A protein that lives in a membrane offers a binder mostly greasy helical surface, with few polar groups to fix its position, so recognition has to come largely from shape. The target here was such a protein, the fluoride-specific ion channel FluC from Cyanophyceae.

Target sequence: MNSPWLLPFWIALGAIPGALARHYLIILFTEKLGTNFPFGTFFVNLSGSVLMGFSVTLIDKNIPWLNGLIIVGFIASYTTFSTYVLDTSKLGQQKRYASALIYFIGSPLGGLLGLKLGIFLAG

Starting minibinder, 68 residues: QYEAMFMARPQGPQIAGPAMFNKEEGIRVLRQLIRETRRRAERGSPEERAVAEVILRQLEEALRALQQ

The two are predicted to dock like this:
Amino acid sequence: MNSPWLLPFWIALGAIPGALARHYLIILFTEKLGTNFPFGTFFVNLSGSVLMGFSVTLIDKNIPWLNGLIIVGFIASYTTFSTYVLDTSKLGQQKRYASALIYFIGSPLGGLLGLKLGIFLAG
Amino acid sequence: QYEAMFMARPQGPQIAGPAMFNKEEGIRVLRQLIRETRRRAERGSPEERAVAEVILRQLEEALRALQQ
């Protein structure tokens, strides 16, 4: 389990449920709240930051397969970098600059606060 | 550490900010980040390459999304 050549396997194994969880949560938010503002992506990334803070506090950095499975695999696939970039760009292209700025600033601030909350809950 | 490499956290606003006003600037920043990440992967251990591949997929997904 500690072979560095197996790390891609552990990452992929975590990434599948992470991507699935993200996918269905965004569908749920789209059905409940619509697509006018990226509430689903915001929630997924915020909750992912809390999970990240919790996990990095509890998981021993010297266990590559577990970090690969949870942090690099699950959390990286659960959170979404590409959709954050795309949603910010779309709001700007739609000339919805107030919403774009709120999202652009709010997501990193939420991520920072979420990360700190996760660290606190683990400690 | 894994946080910096896997989340690309400093890179998110670095791309999204320019892309909000001009998606071509977002694309330019993305291409630069992809090149830098590939260089690190070429010199990396198996662990570094595995993490770099995840980061590269995320950056390439963002690039494709902006290019549509």

All structures and binding outcomes below were computed, not measured. Each variant carried one substitution in the template, meaning the best binder so far. The first template met the target through its N-terminal loop and helices 1 and 3.

Variant Q58Y was predicted to behave as a severely compromised binder. In helix 3, Q58 had hydrogen-bonded to the backbone of target A76. The variant could not be placed reliably, perhaps because a rigid ring could not reproduce the amide's geometry.

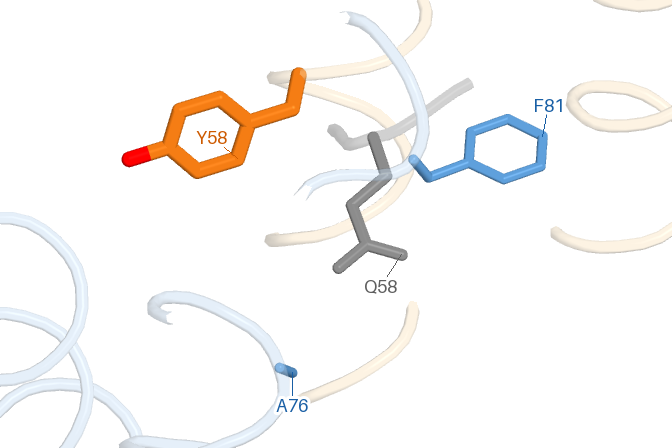
Q58Y laid onto the template's pose, with the old side chain gray, the new one orange, and target A76 and F81 blue. In every panel, a dashed line is a polar contact in that particular model; a bond that most other predictions lack is treated as absent in the text.

Q58H was modelled as a strongly affinity-reducing change, again without a dependable pose. Histidine can donate a hydrogen bond, but like tyrosine it may have lacked the flexibility to reach the target backbone at a suitable angle.

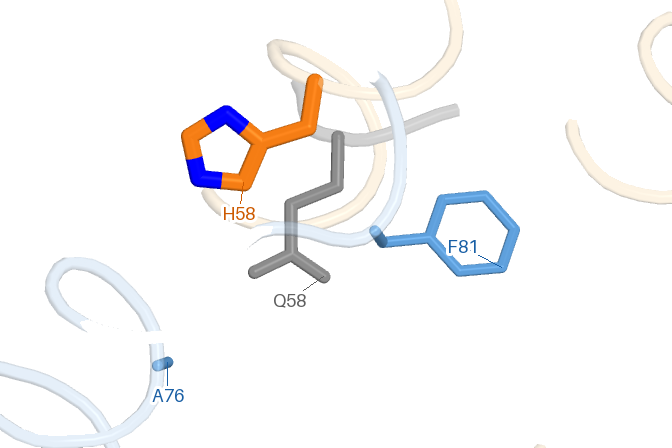
Q58H laid onto the template's pose beside target A76 and F81.

With G12V, the complex was expected to form far less readily. G12 in helix 1 had only grazed target F81, Y84 and V85, and the variant found no convincing placement. Having no side chain probably let glycine sit where valine would crowd these residues.

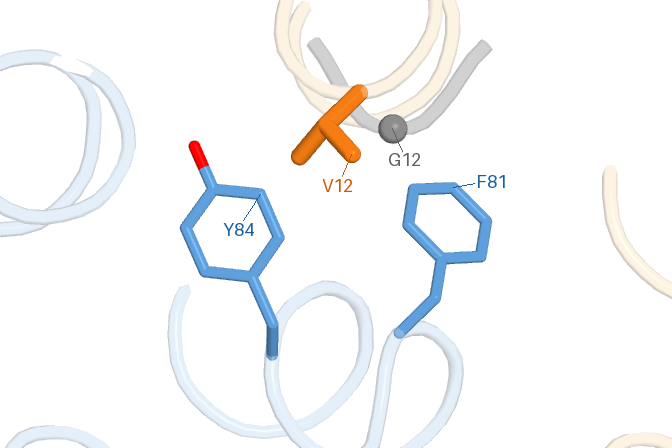
G12V beside target F81 and Y84.

Predicted binding under A8P was greatly impaired. Loop residue A8 had lightly touched target F81, and with proline the binding mode became uncertain. Proline restricts the backbone and removes its amide hydrogen, either of which could have disturbed the loop.

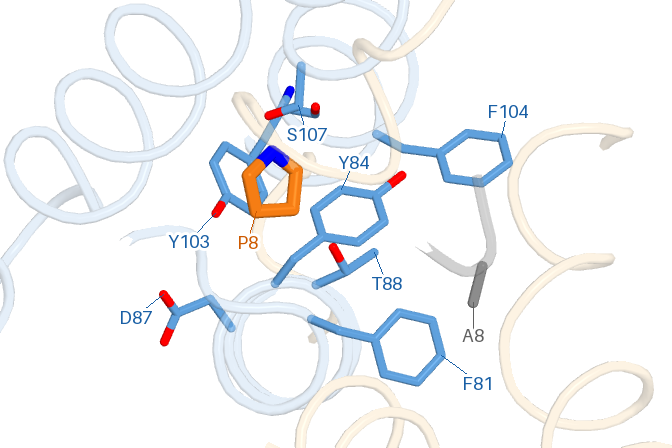
A8P laid onto the template's pose near target F81, Y84 and F104.

Variant F21Y was computed to be a far poorer binder. F21 in helix 1 had rested against target Y97, whereas the variant had no trustworthy pose. Its added hydroxyl may have been costly to bury without a partner.

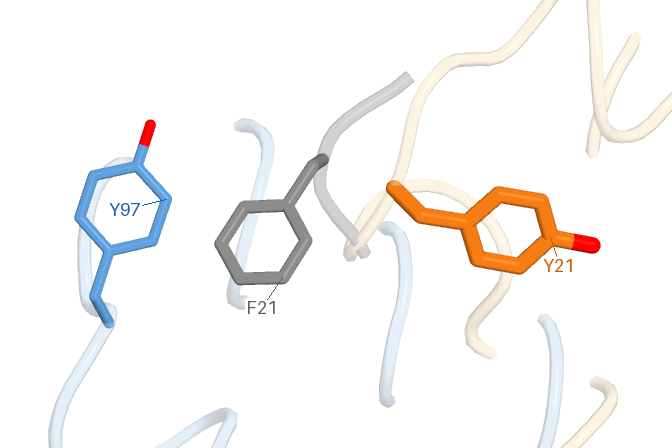
F21Y laid onto the template's pose beside target Y97.

P46Y was a roughly affinity-neutral change in the prediction and was not kept. In helix 3, proline had contacted target W5, while tyrosine also reached target P4 and P8. Covering more of the target's N-terminal end brought no evident benefit.

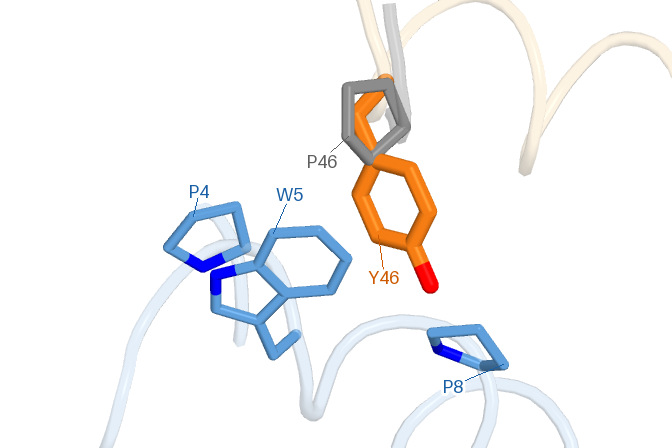
P46Y with target P4, W5 and P8.

When the binder underwent A16L, its complex was predicted to form much less readily. A16 in helix 1 had nestled among target Y84, T88 and F104. No clear pose survived, suggesting that leucine overfilled a space suited to a methyl group.

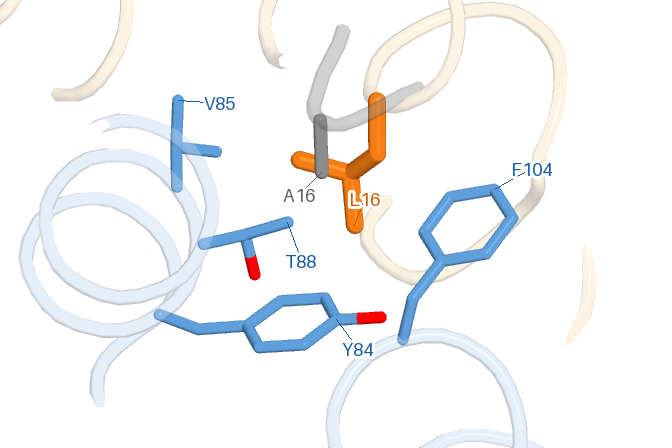
A16L among target Y84, V85, T88 and F104.

Modelled binding under P13V was improved, and this variant became the template. Valine kept proline's contact with target F104 and extended helix 1's reach to target P108. In helix 3, binder E61 gained packing and a hydrogen bond with target S82, while target F81 gained contact with binder Q58 and lost it with binder A62. A better nonpolar fit, or release from proline's backbone constraint, may have reseated the binder.

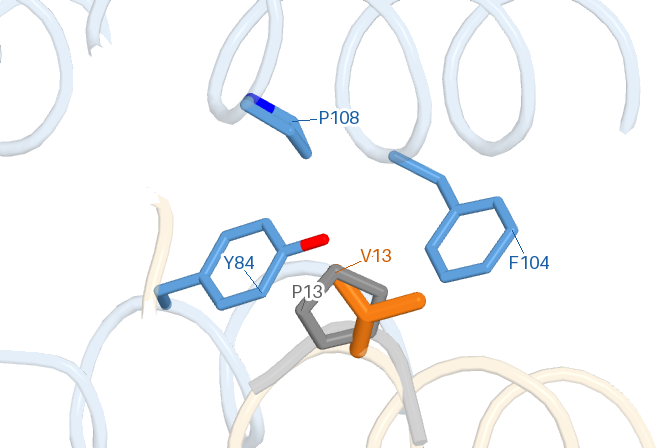
P13V with target Y84, F104 and P108.

Variant A16Y behaved in the model as a much weaker binder. In the new template, A16 had lain against target Y84, V85, T88 and F104. Tyrosine, like leucine, left the placement unresolved, consistent with too little room for a large side chain.

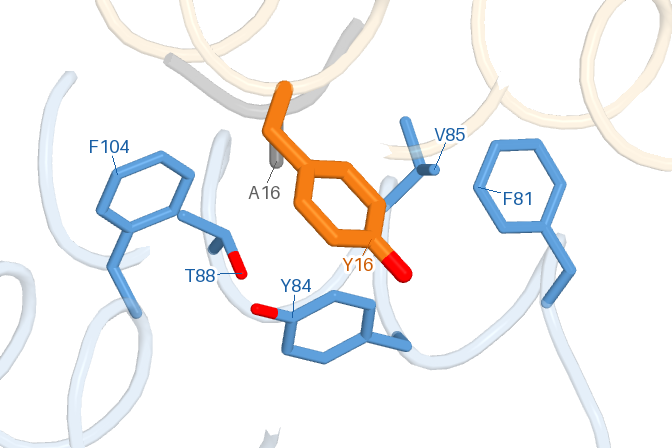
A16Y among target Y84, V85, T88 and F104.

V54I was computed to be an affinity-reducing change. V54 in helix 3 had skimmed target I11, V72 and A76, and isoleucine skimmed only I11 and V72. Binder A50 and E61 lost their packing against target L7 and S82, respectively, so the extra bulk may have nudged the helix.

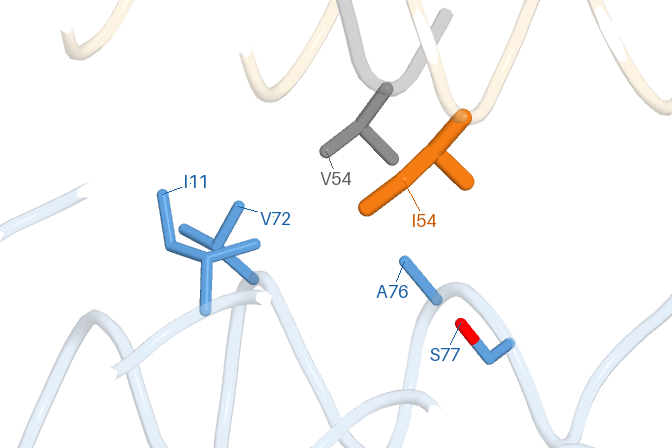
V54I near target I11, V72, A76 and S77.

With V13F, the complex was expected to form less readily. Phenylalanine retained valine's partners, target F104 and P108, but binder A16 parted from target V85, and binder E61 lost its hydrogen bond and packing with target S82. The larger ring seemingly undid some of the seating that valine had allowed.

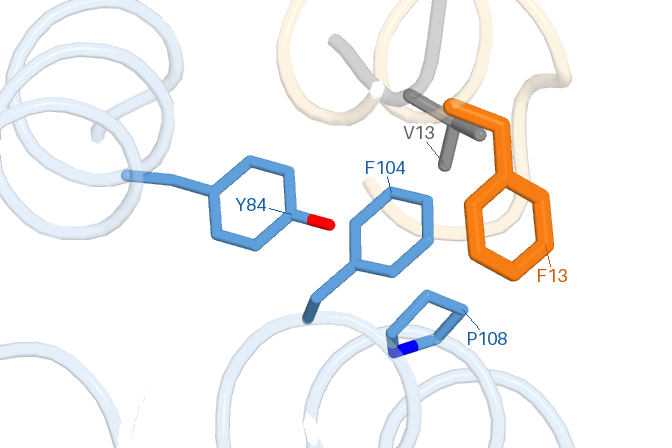
V13F with target Y84, F104 and P108.

Predicted binding under R9L was impaired. The loop arginine had brushed target T79 and F81, whereas leucine settled against target P108. Binder A62 regained target F81, but binder A16, P46 and E47 lost target V85, P4 and L7, respectively. The new hydrophobic contact apparently came at the expense of the wider fit.

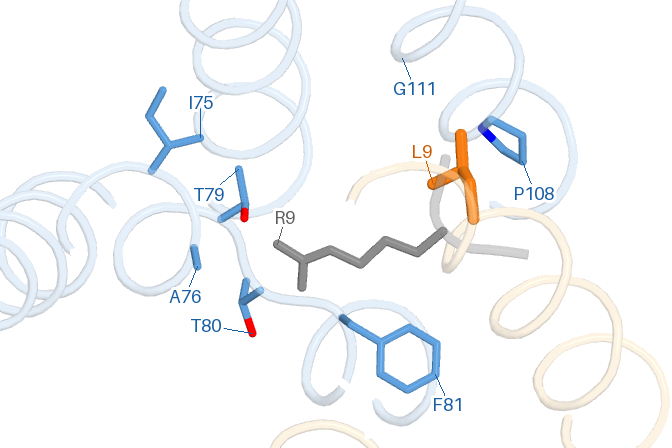
R9L near target T79, F81 and P108.

Variant L66A was predicted to be a badly compromised binder. L66 in helix 3 had covered target V85 and L86, and trimming it left no reliable pose. Alanine was probably too short to bury this nonpolar patch.

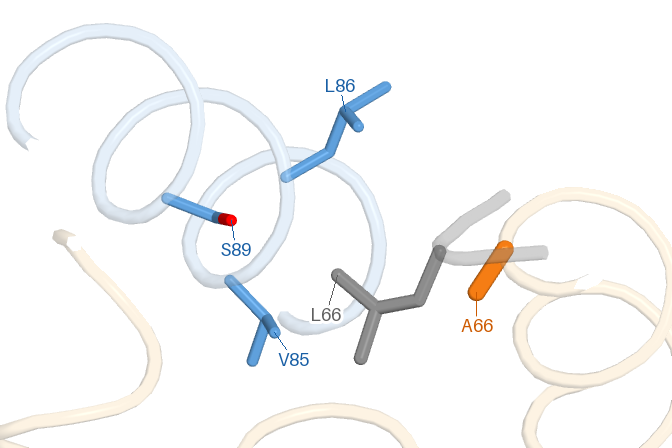
L66A laid onto the template's pose beside target V85, L86 and S89.

G17F was modelled as a strongly affinity-enhancing change and joined P13V in the template. Glycine in helix 1 had scarcely reached target F104, while phenylalanine packed against it. In the binder's loop, M5 gained target V72, and F6 gained target S49 and G111. Binder A16 and V51 lost target V85 and V72, respectively, and binder Q58 gave up its hydrogen bond to target A76. Aromatic packing and a better-seated loop plausibly outweighed these losses.

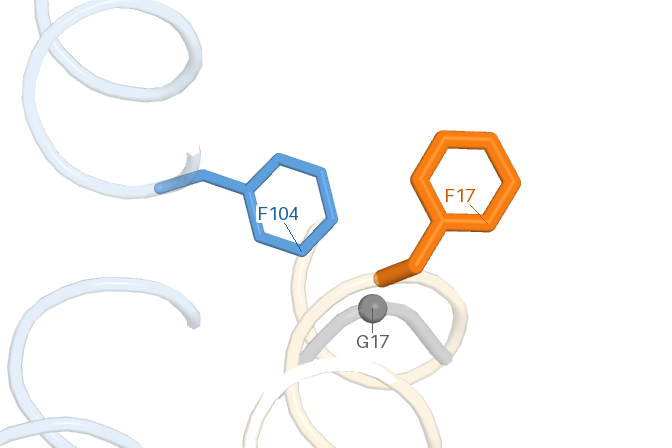
G17F beside target F104.

After Q11L, the complex was predicted to form far less readily. Both side chains at this helix 1 position lay against target F81. Binder P46 regained target W5 and binder Q58 recovered its hydrogen bond, yet binder F6 lost target S49 and G111, and binder M7 lost target N45. Glutamine may therefore have helped position the neighboring loop.

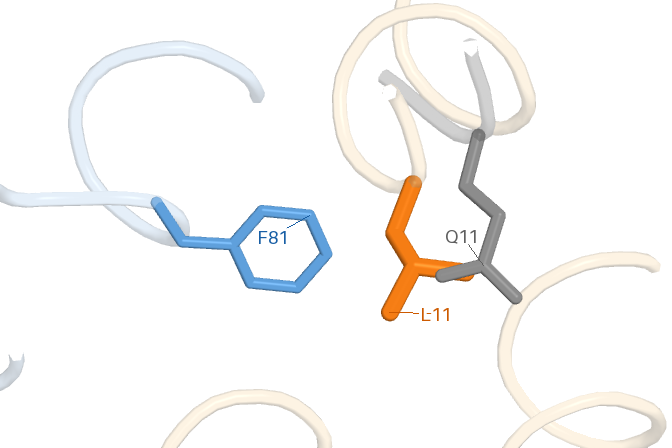
Q11L beside target F81.

Computed binding under R9Q was severely impaired. In this template R9 had leaned on target F81, but glutamine held no consistent contact. Binder Y2 also lost target V72, and binder A8 lost target P108 and G111. Together with R9L, this suggested that arginine's length or charge supported the interface.

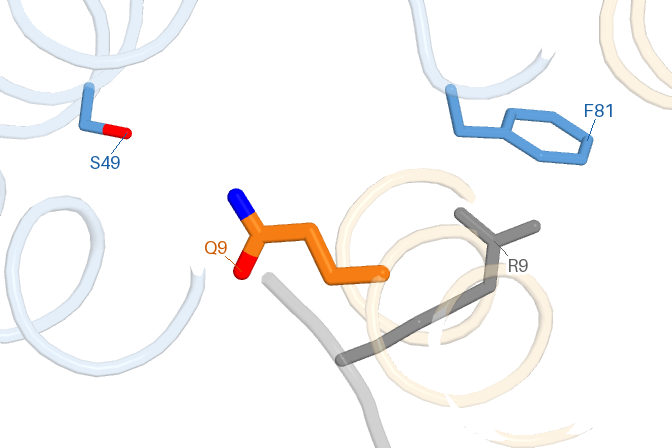
R9Q near target S49 and F81.

Variant M5F behaved as a poorer binder in the prediction. The loop methionine had contacted target I71 and V72, whereas phenylalanine lay against target G48, S49, M52 and I75. Binder Y2 moved from target N67, I71 and V72 to target M52 and V56. The ring appeared to steer the loop into a less favorable arrangement.

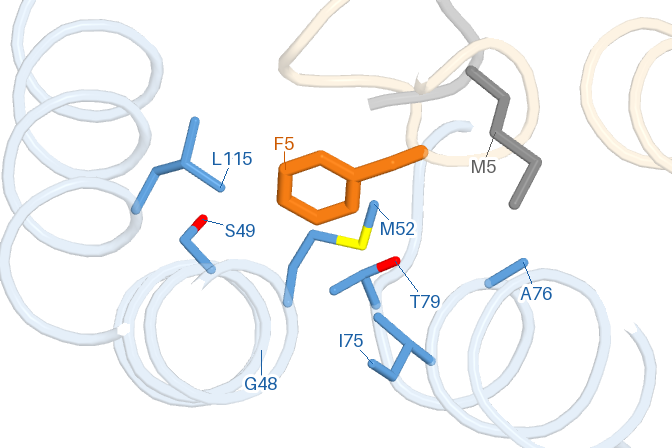
M5F near target G48, S49, M52 and I75.

The best design overall carried P13V and G17F. Its interface was modelled with confidence, and it was predicted to bind far better than the starting minibinder.

Final sequence: QYEAMFMARPQGVQIAFPAMFNKEEGIRVLRQLIRETRRRAERGSPEERAVAEVILRQLEEALRALQQ

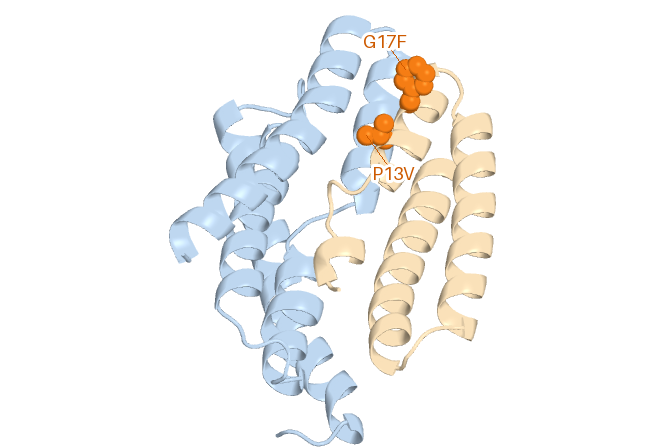
The final complex, with the target pale blue, the binder pale orange, and the substituted side chains V13 and F17 as orange spheres.

Against this target, the predictions favored nonpolar side chains sized to the surface around target F81, Y84, V85, F104 and P108. On binder helix 1, that meant glycine at 12 and alanine at 16 where space seemed tight, compact valine at 13, and phenylalanine at 17 and 21 against target F104 and Y97. On helix 3, they favored leucine at 66 over target V85 and L86. Binder Y2, F6, I15 and M20 added packing, and binder A19 and E61 made hydrogen bonds with target S89 and S82, although none of these was varied.

The predictions also favored flexible side chains at binder M5, R9, Q11 and Q58, the last three being polar residues that flanked target F81. They disfavored making 9 or 11 greasy, shortening 9 or 66, enlarging 12 or 16, placing aromatic rings at 5, 13 or 58, and introducing proline at 8, tyrosine at 21 or isoleucine at 54. An added contact was no guarantee of better predicted binding, which seemed to depend as much on how the rest of the binder settled around it.